Problem: Which surface does the binder cover, and what is that surface made of?

Solution: The target is a cupin type-2 domain-containing protein from leotiomyceta, and the binder is a 72-residue minibinder. The covered surface lies mostly on β-strands, with a few adjoining loops. Every structure and every binding verdict below is computed; none has been measured in a laboratory.

Target sequence: MSVKRSIIASTPLPLLPGYENRLIRLEFPPGVEGAVHSHPVIGLGYVVSGEHYSQWEGGEMEYYKAGDMFLDRALEKHVHTSNPSKTEPLVIIISYVIKIGEANITAL
Starting binder sequence: SDEQKDKAIENLIKFIRKLAKKLGSKETEEYAEEAIEKAKELAKKNKDKAIEILIPIASELLQLLVFKIENQ

Computed backbone of the complex, before any changes:
């Protein structure tokens, strides 16, 4: 029904004190579209399984499949995120390097 | 498939090395190579876990590079 989100790991960073690497797993059930949002920092994503459509405000629709990497942009409006499959879940992992205690997503 | 995962691992390693080189510190390059070797060993048993190690490393180096550019 909605996007399932879990934090897989939170690891303090030896090269950037005060920050953590927060690895997040997202699962979009078949046909699910995520809410419009933004992020305070960049995220490096990887499609574990399935297919993913993504669009940033003012940009073109982007398509990713299992094995692809992608970037979540900092401070831009993420106007579309979805799983186009009517039968298979989309599974993504995303890493954010973010201040400890700061939220990685801002609802819009 | 195993082939898609092998390609992803290869591409992540290349990306990590490129980022570490752009950052230009010996400490960063050594950190990157240590992580790459760990991921390569893990990939022999579990390619998904290797990717889960490499993605955060790439993300950290990328964010360090972003900070460097913003502070120029």
């Amino acid at each position: 029904m909605s996007v399932k989100r879990s934090i897989i790991a939170s690891t303090p960073l030896p090269l950037l004190p005060g920050y953590e690497n927060r690895l997040i797993r997202l699962e979009f059930p078949p046909g699910v579209e995520g809410a419009v949002h933004s992020h305070p920092v960049i995220g490096l994503g990887y499609v574990v399984s399935g297919e993913h459509y993504s669009q940033w405000e003012g940009g073109e629709m982007e398509y990713y499949k299992a094995g692809d990497m992608f970037l979540d942009r900092a401070l831009e409006k993420h106007v579309h995120t979805s799983n186009p499959s009517k039968t298979e879940p989309l599974v993504i992992i995303i890493s954010y390097v973010i201040k400890i205690g700061e939220a990685n997503i801002t609802a819009l | 498939s195993d082939e898609q995962k092998d390609k992803a691992i290869e591409n992540l390693i290349k990306f990590i090395r490129k980022l570490a080189k752009k950052l230009g510190s010996k400490e960063t390059e050594e950190y990157a190579e240590e992580a790459i070797e760990k991921a390569k060993e893990l990939a022999k048993k579990n390619k998904d876990k290797a990717i889960e190690i490499l993605i955060p490393i790439a993300s950290e180096l990328l964010q360090l590079l972003v900070f460097k550019i913003e502070n120029q």

On the target, L23, L44, Y46, M69 and I93 give the strands a greasy character, while N21 and S95 offer polar groups. Loop residues L13, L15, L16 and I42 add more nonpolar surface. The binder meets all this mainly with helices 1 and 3. Each step below edits the template, meaning the best design so far, and an edit is kept only if predicted binding improves.

Problem: The first step makes two edits, L12F and E60T. In the starting design, L12 on helix 1 packs against target M69, and E60 on helix 3 lies against target L13 and L15. What happens when both change?

Solution: Predicted binding is improved, and both edits enter the template. F12 now reaches target L44 and Y46 as well as M69, while T60 keeps L13 and gains a hydrogen bond to N21. A larger aromatic ring probably suits the greasy strands, but the edits arrive together, so neither can claim the gain.

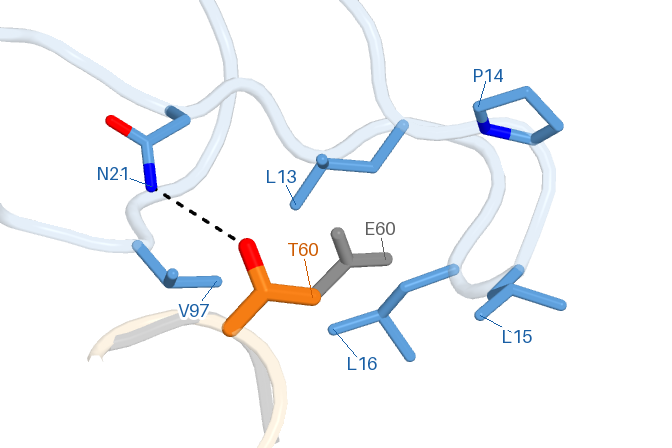
Close-up of E60T near target residues L13, L15 and N21, with the old side chain gray, the new one orange and the target's residues blue. Throughout, dashed lines are the polar contacts of just the one model drawn; the description keeps to bonds found in a majority of the models.

Problem: S59 on helix 3 packs on target L44 and S95, and hydrogen-bonds to S95, including its backbone. How does the edit S59E fare?

Solution: It brings a large predicted loss, so the template keeps S59. The model no longer finds a placement it trusts, which leaves no new contacts to read. A likely reason is that glutamate puts a bulkier, negatively charged group where a small neutral one sat.

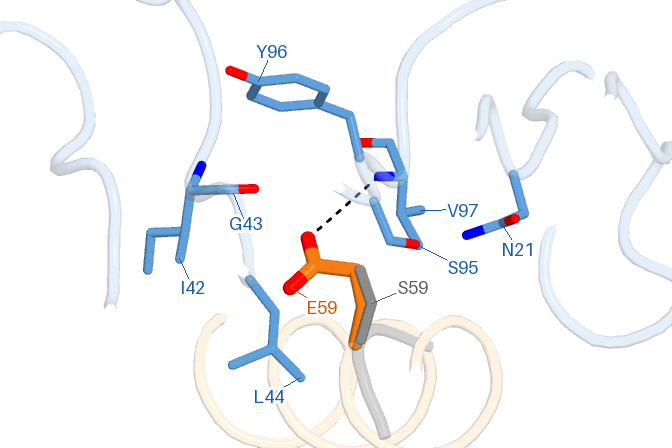
Close-up of S59E near target residues L44, S95 and Y96.

Problem: I55, in the middle of helix 3, packs against target Y46 and I93. Can a charged residue stand there, as in I55E?

Solution: The edit is predicted to be severely damaging and is dropped. No dependable pose emerges for E55, so its contacts are unknown. Burying a negative charge against nonpolar side chains is costly, which probably explains the result.

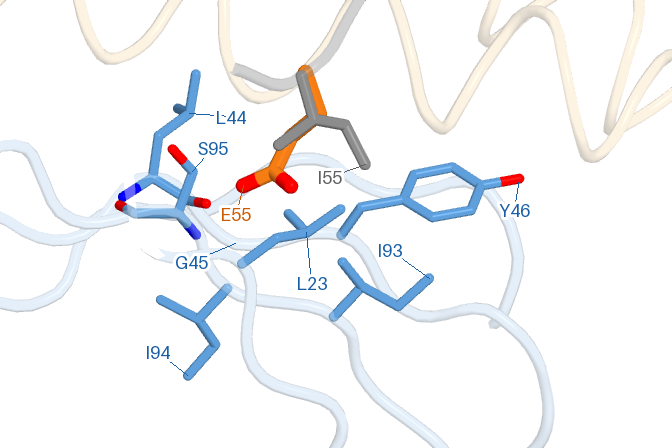
Close-up of I55E, laid onto the earlier design's pose, near target residues Y46 and I93.

Problem: T60 touches target L13 and hydrogen-bonds to N21. What does the much larger side chain of T60W do?

Solution: Predicted affinity is much lower, and T60 stays. W60 still packs on L13, but the hydrogen bond to N21 is gone, and so are the contacts of binder E52 with I93 and S59 with S95. Tryptophan is perhaps too bulky for this spot.

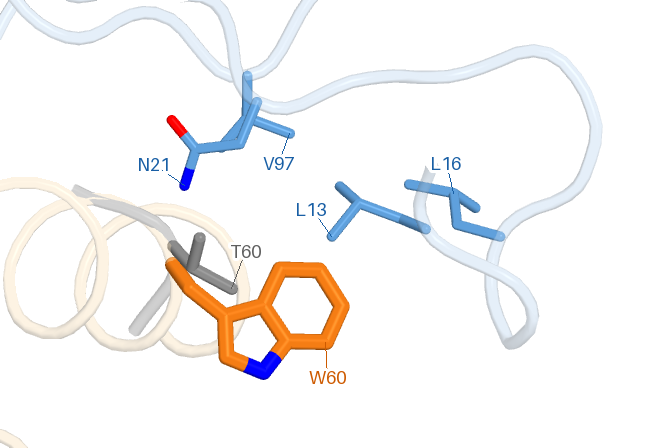
Close-up of T60W near target residues L13 and N21.

Problem: This step pairs E27P on helix 2 with E52G on helix 3. In the template, E27 rests against target L15 and E52 against I93. Can both contacts be given up?

Solution: The pair is predicted to impair binding, and the template is unchanged. Neither new residue holds a lasting contact with the target. Proline and glycine both tend to weaken helices, so either edit may contribute; the step cannot separate them.

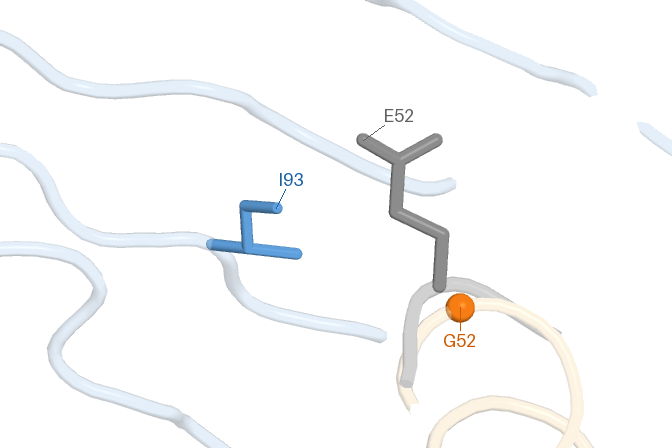
Close-up of E52G near target residue I93.

Problem: P56 on helix 3 packs on target N21 and hydrogen-bonds to it through its own backbone. Does P56M offer anything more?

Solution: Yes: the edit is predicted to be advantageous, and M56 joins the template. The backbone hydrogen bond to N21 survives, and the side chain now covers A9 and L23 as well as N21. Methionine's long, nonpolar side chain plausibly accounts for the wider contact.

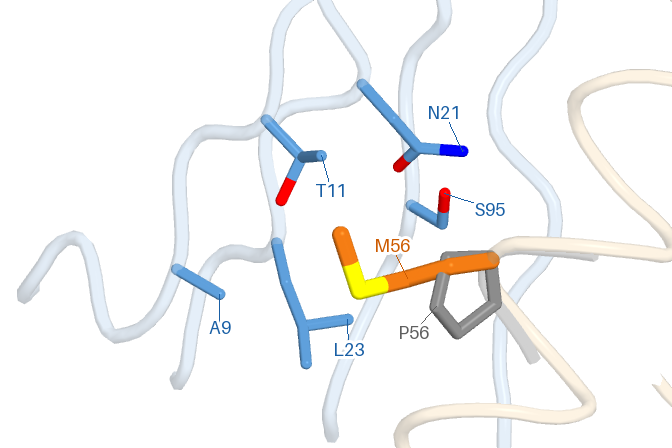
Close-up of P56M near target residues A9, N21 and L23.

Problem: F12 on helix 1 packs on target Y46 and M69. What follows from F12R, which swaps an aromatic ring for a positive charge?

Solution: A large predicted loss follows, and F12 remains. The model cannot place this variant with any certainty, so there are no contacts to compare. Arginine's charge is probably a poor match for these mostly nonpolar neighbors.

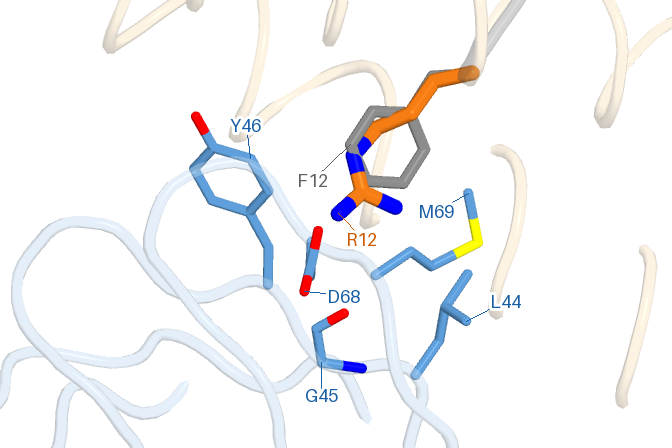
Close-up of F12R, laid onto the earlier design's pose, near target residues Y46 and M69.

Problem: E52I and V66A are made together, both on helix 3. E52 now packs on target L23, while V66 only grazes I42. Does a greasier residue at 52, with a smaller one at 66, help?

Solution: Predicted binding is reduced, and neither edit is kept. I52 still packs on L23 and A66 still only brushes I42, though binder T60 loses its contact with L13. The contacts do not clearly explain the loss, nor show which edit causes it.

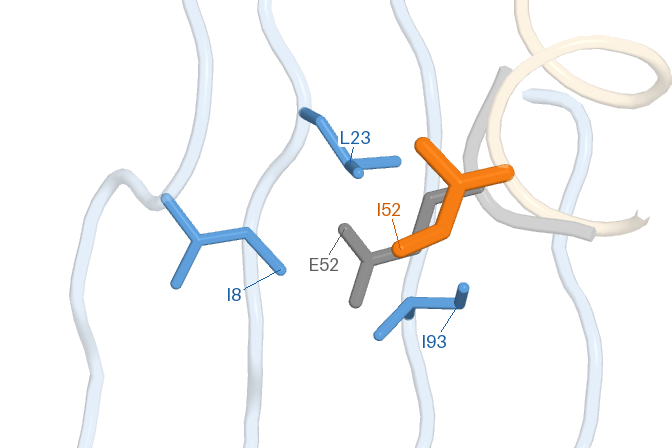
Close-up of E52I near target residues L23 and I93.

Problem: Another pair on helix 3 combines E52A with L64R. E52 packs on target L23, and L64 on the loop residues L15 and L16. What becomes of these contacts?

Solution: The step ends in a predicted loss, so the template stands. A52 makes only slight contact with L23 and I93, and R64 settles on nothing. Trading a nonpolar side chain for a charged one beside two leucines may well hurt, but the part played by E52A remains open.

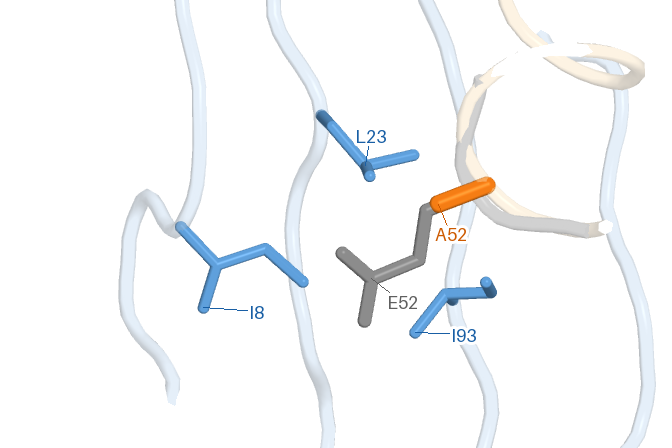
Close-up of E52A near target residues L23 and I93.

Problem: Here I51Q and Q63L together exchange polar and nonpolar character at two points on helix 3. I51 packs on target Y46, and Q63 on V97. Is the exchange acceptable?

Solution: It is not: predicted affinity is far lower, and both edits are discarded. With no trustworthy pose, the new contacts cannot be described. Losing the nonpolar side chain beside Y46 is one possible cause, but the two edits are not tested apart.

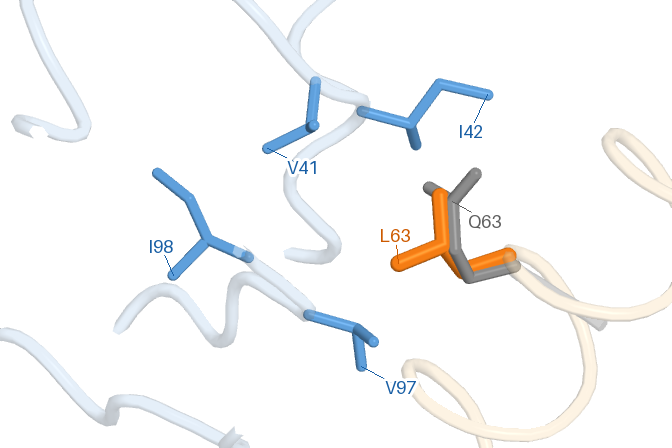
Close-up of Q63L, laid onto the earlier design's pose, near target residues I42 and V97.

Problem: L64 packs on target L15 and L16. Does it matter if another nonpolar side chain takes over, as in L64M?

Solution: Hardly at all; the edit is predicted to be tolerated, with no real change, and L64 stays in the template. M64 packs on the same two leucines. Similar size and greasiness probably make the two residues interchangeable here.

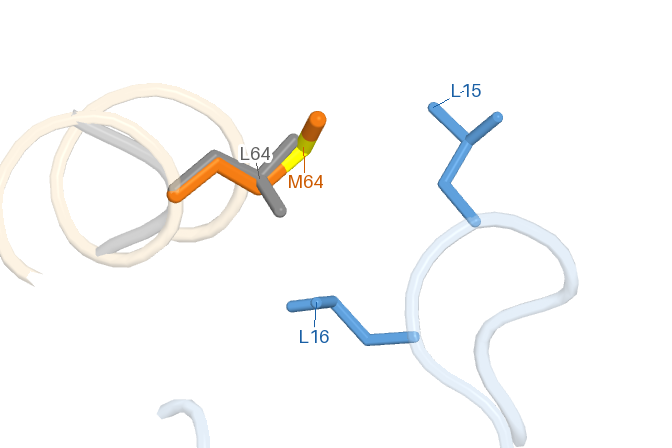
Close-up of L64M near target residues L15 and L16.

Problem: S59 packs on target S95 and hydrogen-bonds to it, including its backbone. Can the larger but still neutral side chain of S59N do the same work?

Solution: Predicted binding is essentially unchanged, and S59 is retained. N59 keeps the hydrogen bonds to S95 and also packs on L44 and V97, while binder I55 loses its contact with I93. Being polar and uncharged, asparagine can plausibly stand in for serine.

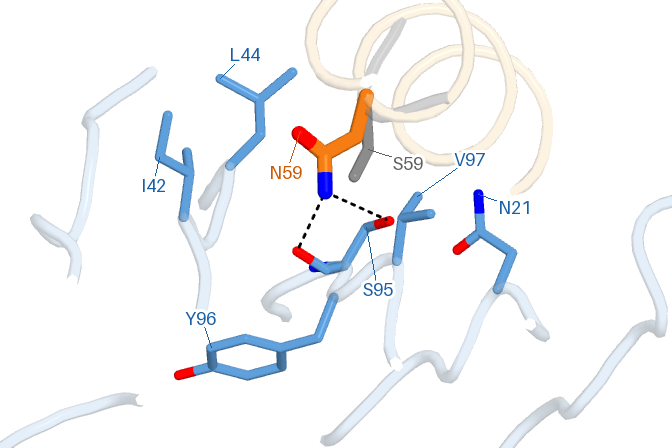
Close-up of S59N near target residues L44, S95 and V97.

Problem: E52 packs on target L23. Does its negative charge matter, given that E52Q removes the charge and keeps nearly the same size?

Solution: Apparently not, since predicted binding holds level; the template still carries E52. Q52 packs on L23 just as before. The likely reading is that the charge contributes little here.

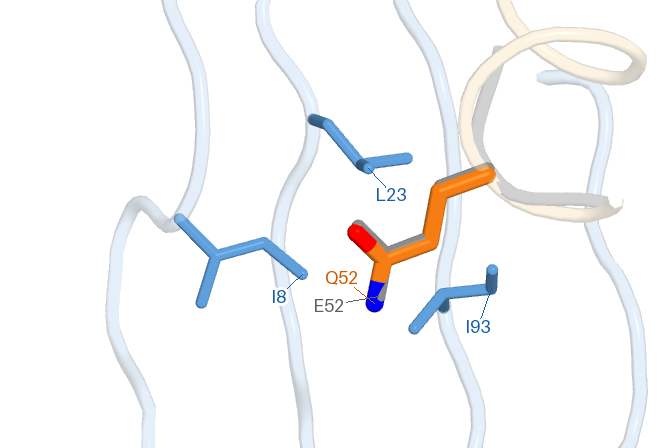
Close-up of E52Q near target residues L23 and I93.

Problem: S59D puts a short, negatively charged side chain where S59 packs on and hydrogen-bonds to target S95. Is that acceptable?

Solution: The edit is predicted to impair binding, and S59 stays. D59 does find partners, packing on L44, S95 and Y96 and hydrogen-bonding to S95 and to the backbone of Y96 and V97. Elsewhere, M56 loses its backbone hydrogen bond to N21, and T60 its contact with L13. The negative charge is the probable drawback.

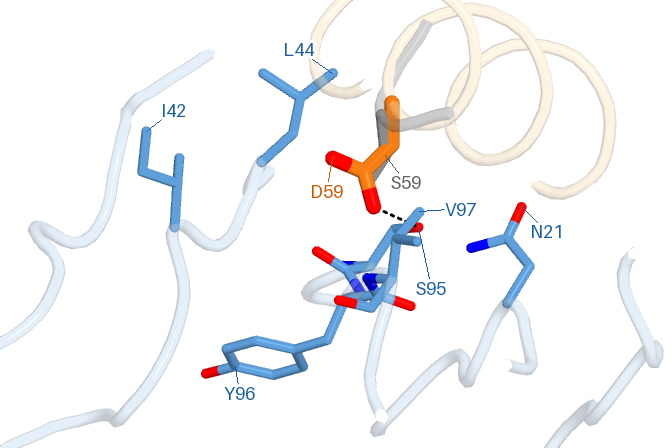
Close-up of S59D near target residues S95, Y96 and V97.

Problem: F15 on helix 1 packs on target L44 and M69. Is the aromatic ring needed, or will F15L do?

Solution: Predicted affinity stays about the same, and F15 is kept. L15 touches L44 and M69 only lightly. A nonpolar side chain seems to be enough here, even with thinner contact.

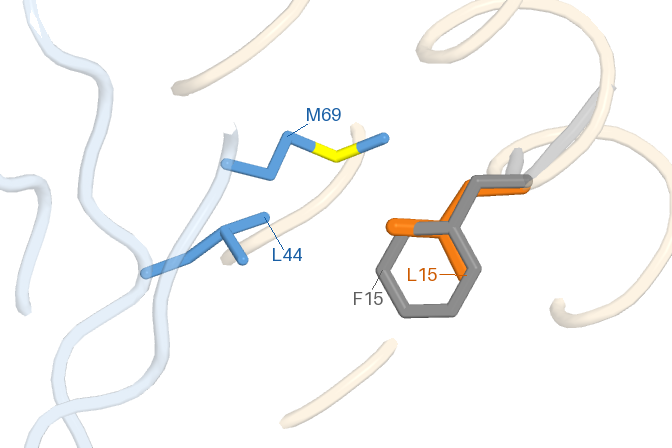
Close-up of F15L near target residues L44 and M69.

Problem: What if F15, still packed on target L44 and M69, gives way to a long, flexible side chain through F15M?

Solution: Again there is no meaningful predicted change, and F15 remains. M15 packs on both L44 and M69. Its nonpolar character probably lets it replace the ring.

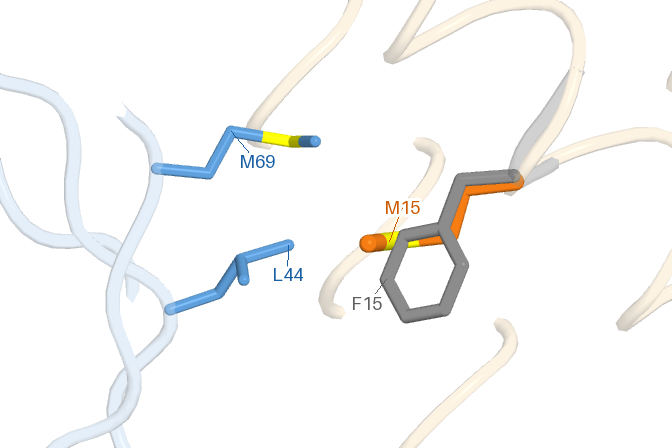
Close-up of F15M near target residues L44 and M69.

Problem: E52D and A58L are made together on helix 3. E52 packs on target L23, and A58 just grazes L44. Can one side chain shrink while the other grows?

Solution: The combination is predicted to be highly damaging and is rejected. The modelled pose is too uncertain to yield contacts. Leucine's extra bulk at 58 might crowd the interface, but the two edits cannot be told apart.

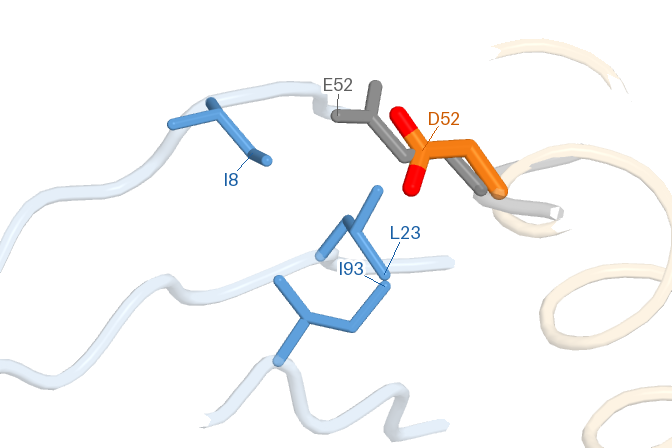
Close-up of E52D near target residues L23 and I93.

Problem: Q4, near the start of helix 1, hydrogen-bonds to the backbone of target A66. What does Q4I do by giving up that polar side chain?

Solution: The result is a predicted gain, and I4 enters the template. Yet the hydrogen bond is gone, and I4 makes only faint contact with A66 and G67. The contacts do not explain the improvement.

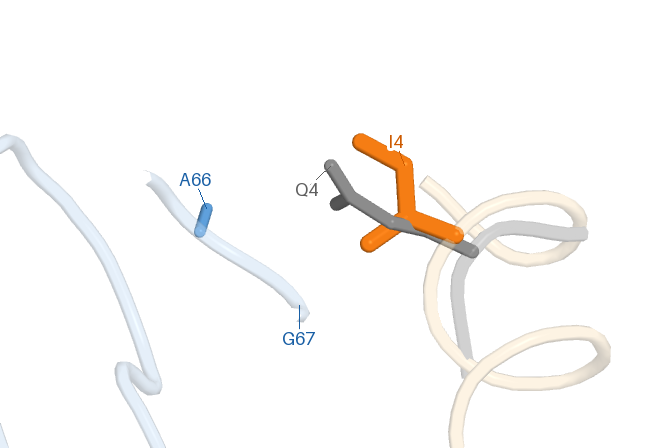
Close-up of Q4I near target residues A66 and G67.

Problem: Which design comes out best overall?

Solution: It is the template after Q4I, carrying Q4I, L12F, P56M and E60T. Its predicted binding is much improved over the starting design, and its modelled interface is confident.

Final binder sequence: SDEIKDKAIENFIKFIRKLAKKLGSKETEEYAEEAIEKAKELAKKNKDKAIEILIMIASTLLQLLVFKIENQ

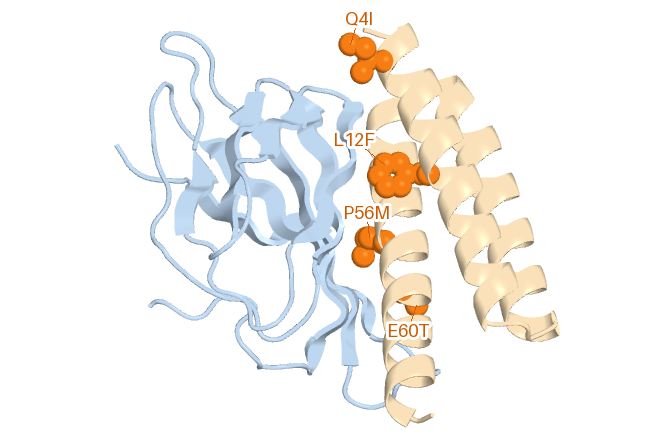
The whole final complex, with the target in pale blue, the binder in pale orange and the side chains that differ from the start as orange spheres.

Problem: What, then, does this target want from a binder?

Solution: The predictions favor nonpolar side chains on helices 1 and 3 facing the greasy strands. Position 12 suits phenylalanine and rejects arginine, position 15 accepts phenylalanine, leucine or methionine, and position 55 should stay nonpolar rather than become glutamate. Methionine serves better than proline at 56. At 64, leucine and methionine do equally well; arginine looks risky, though it was tried only alongside another edit.

Beside S95, position 59 wants a small, neutral, polar residue: serine or asparagine, not aspartate and still less glutamate. Near N21, threonine at 60 works where tryptophan does not, although its own gain over glutamate is not isolated from L12F. Position 52 takes glutamate or glutamine equally; its other replacements all came with partner edits, so their effects remain unsettled, as do those at 51 and 63. Isoleucine at 4 is favored for reasons the contacts leave unclear. Above all, avoid placing charge against the nonpolar strands.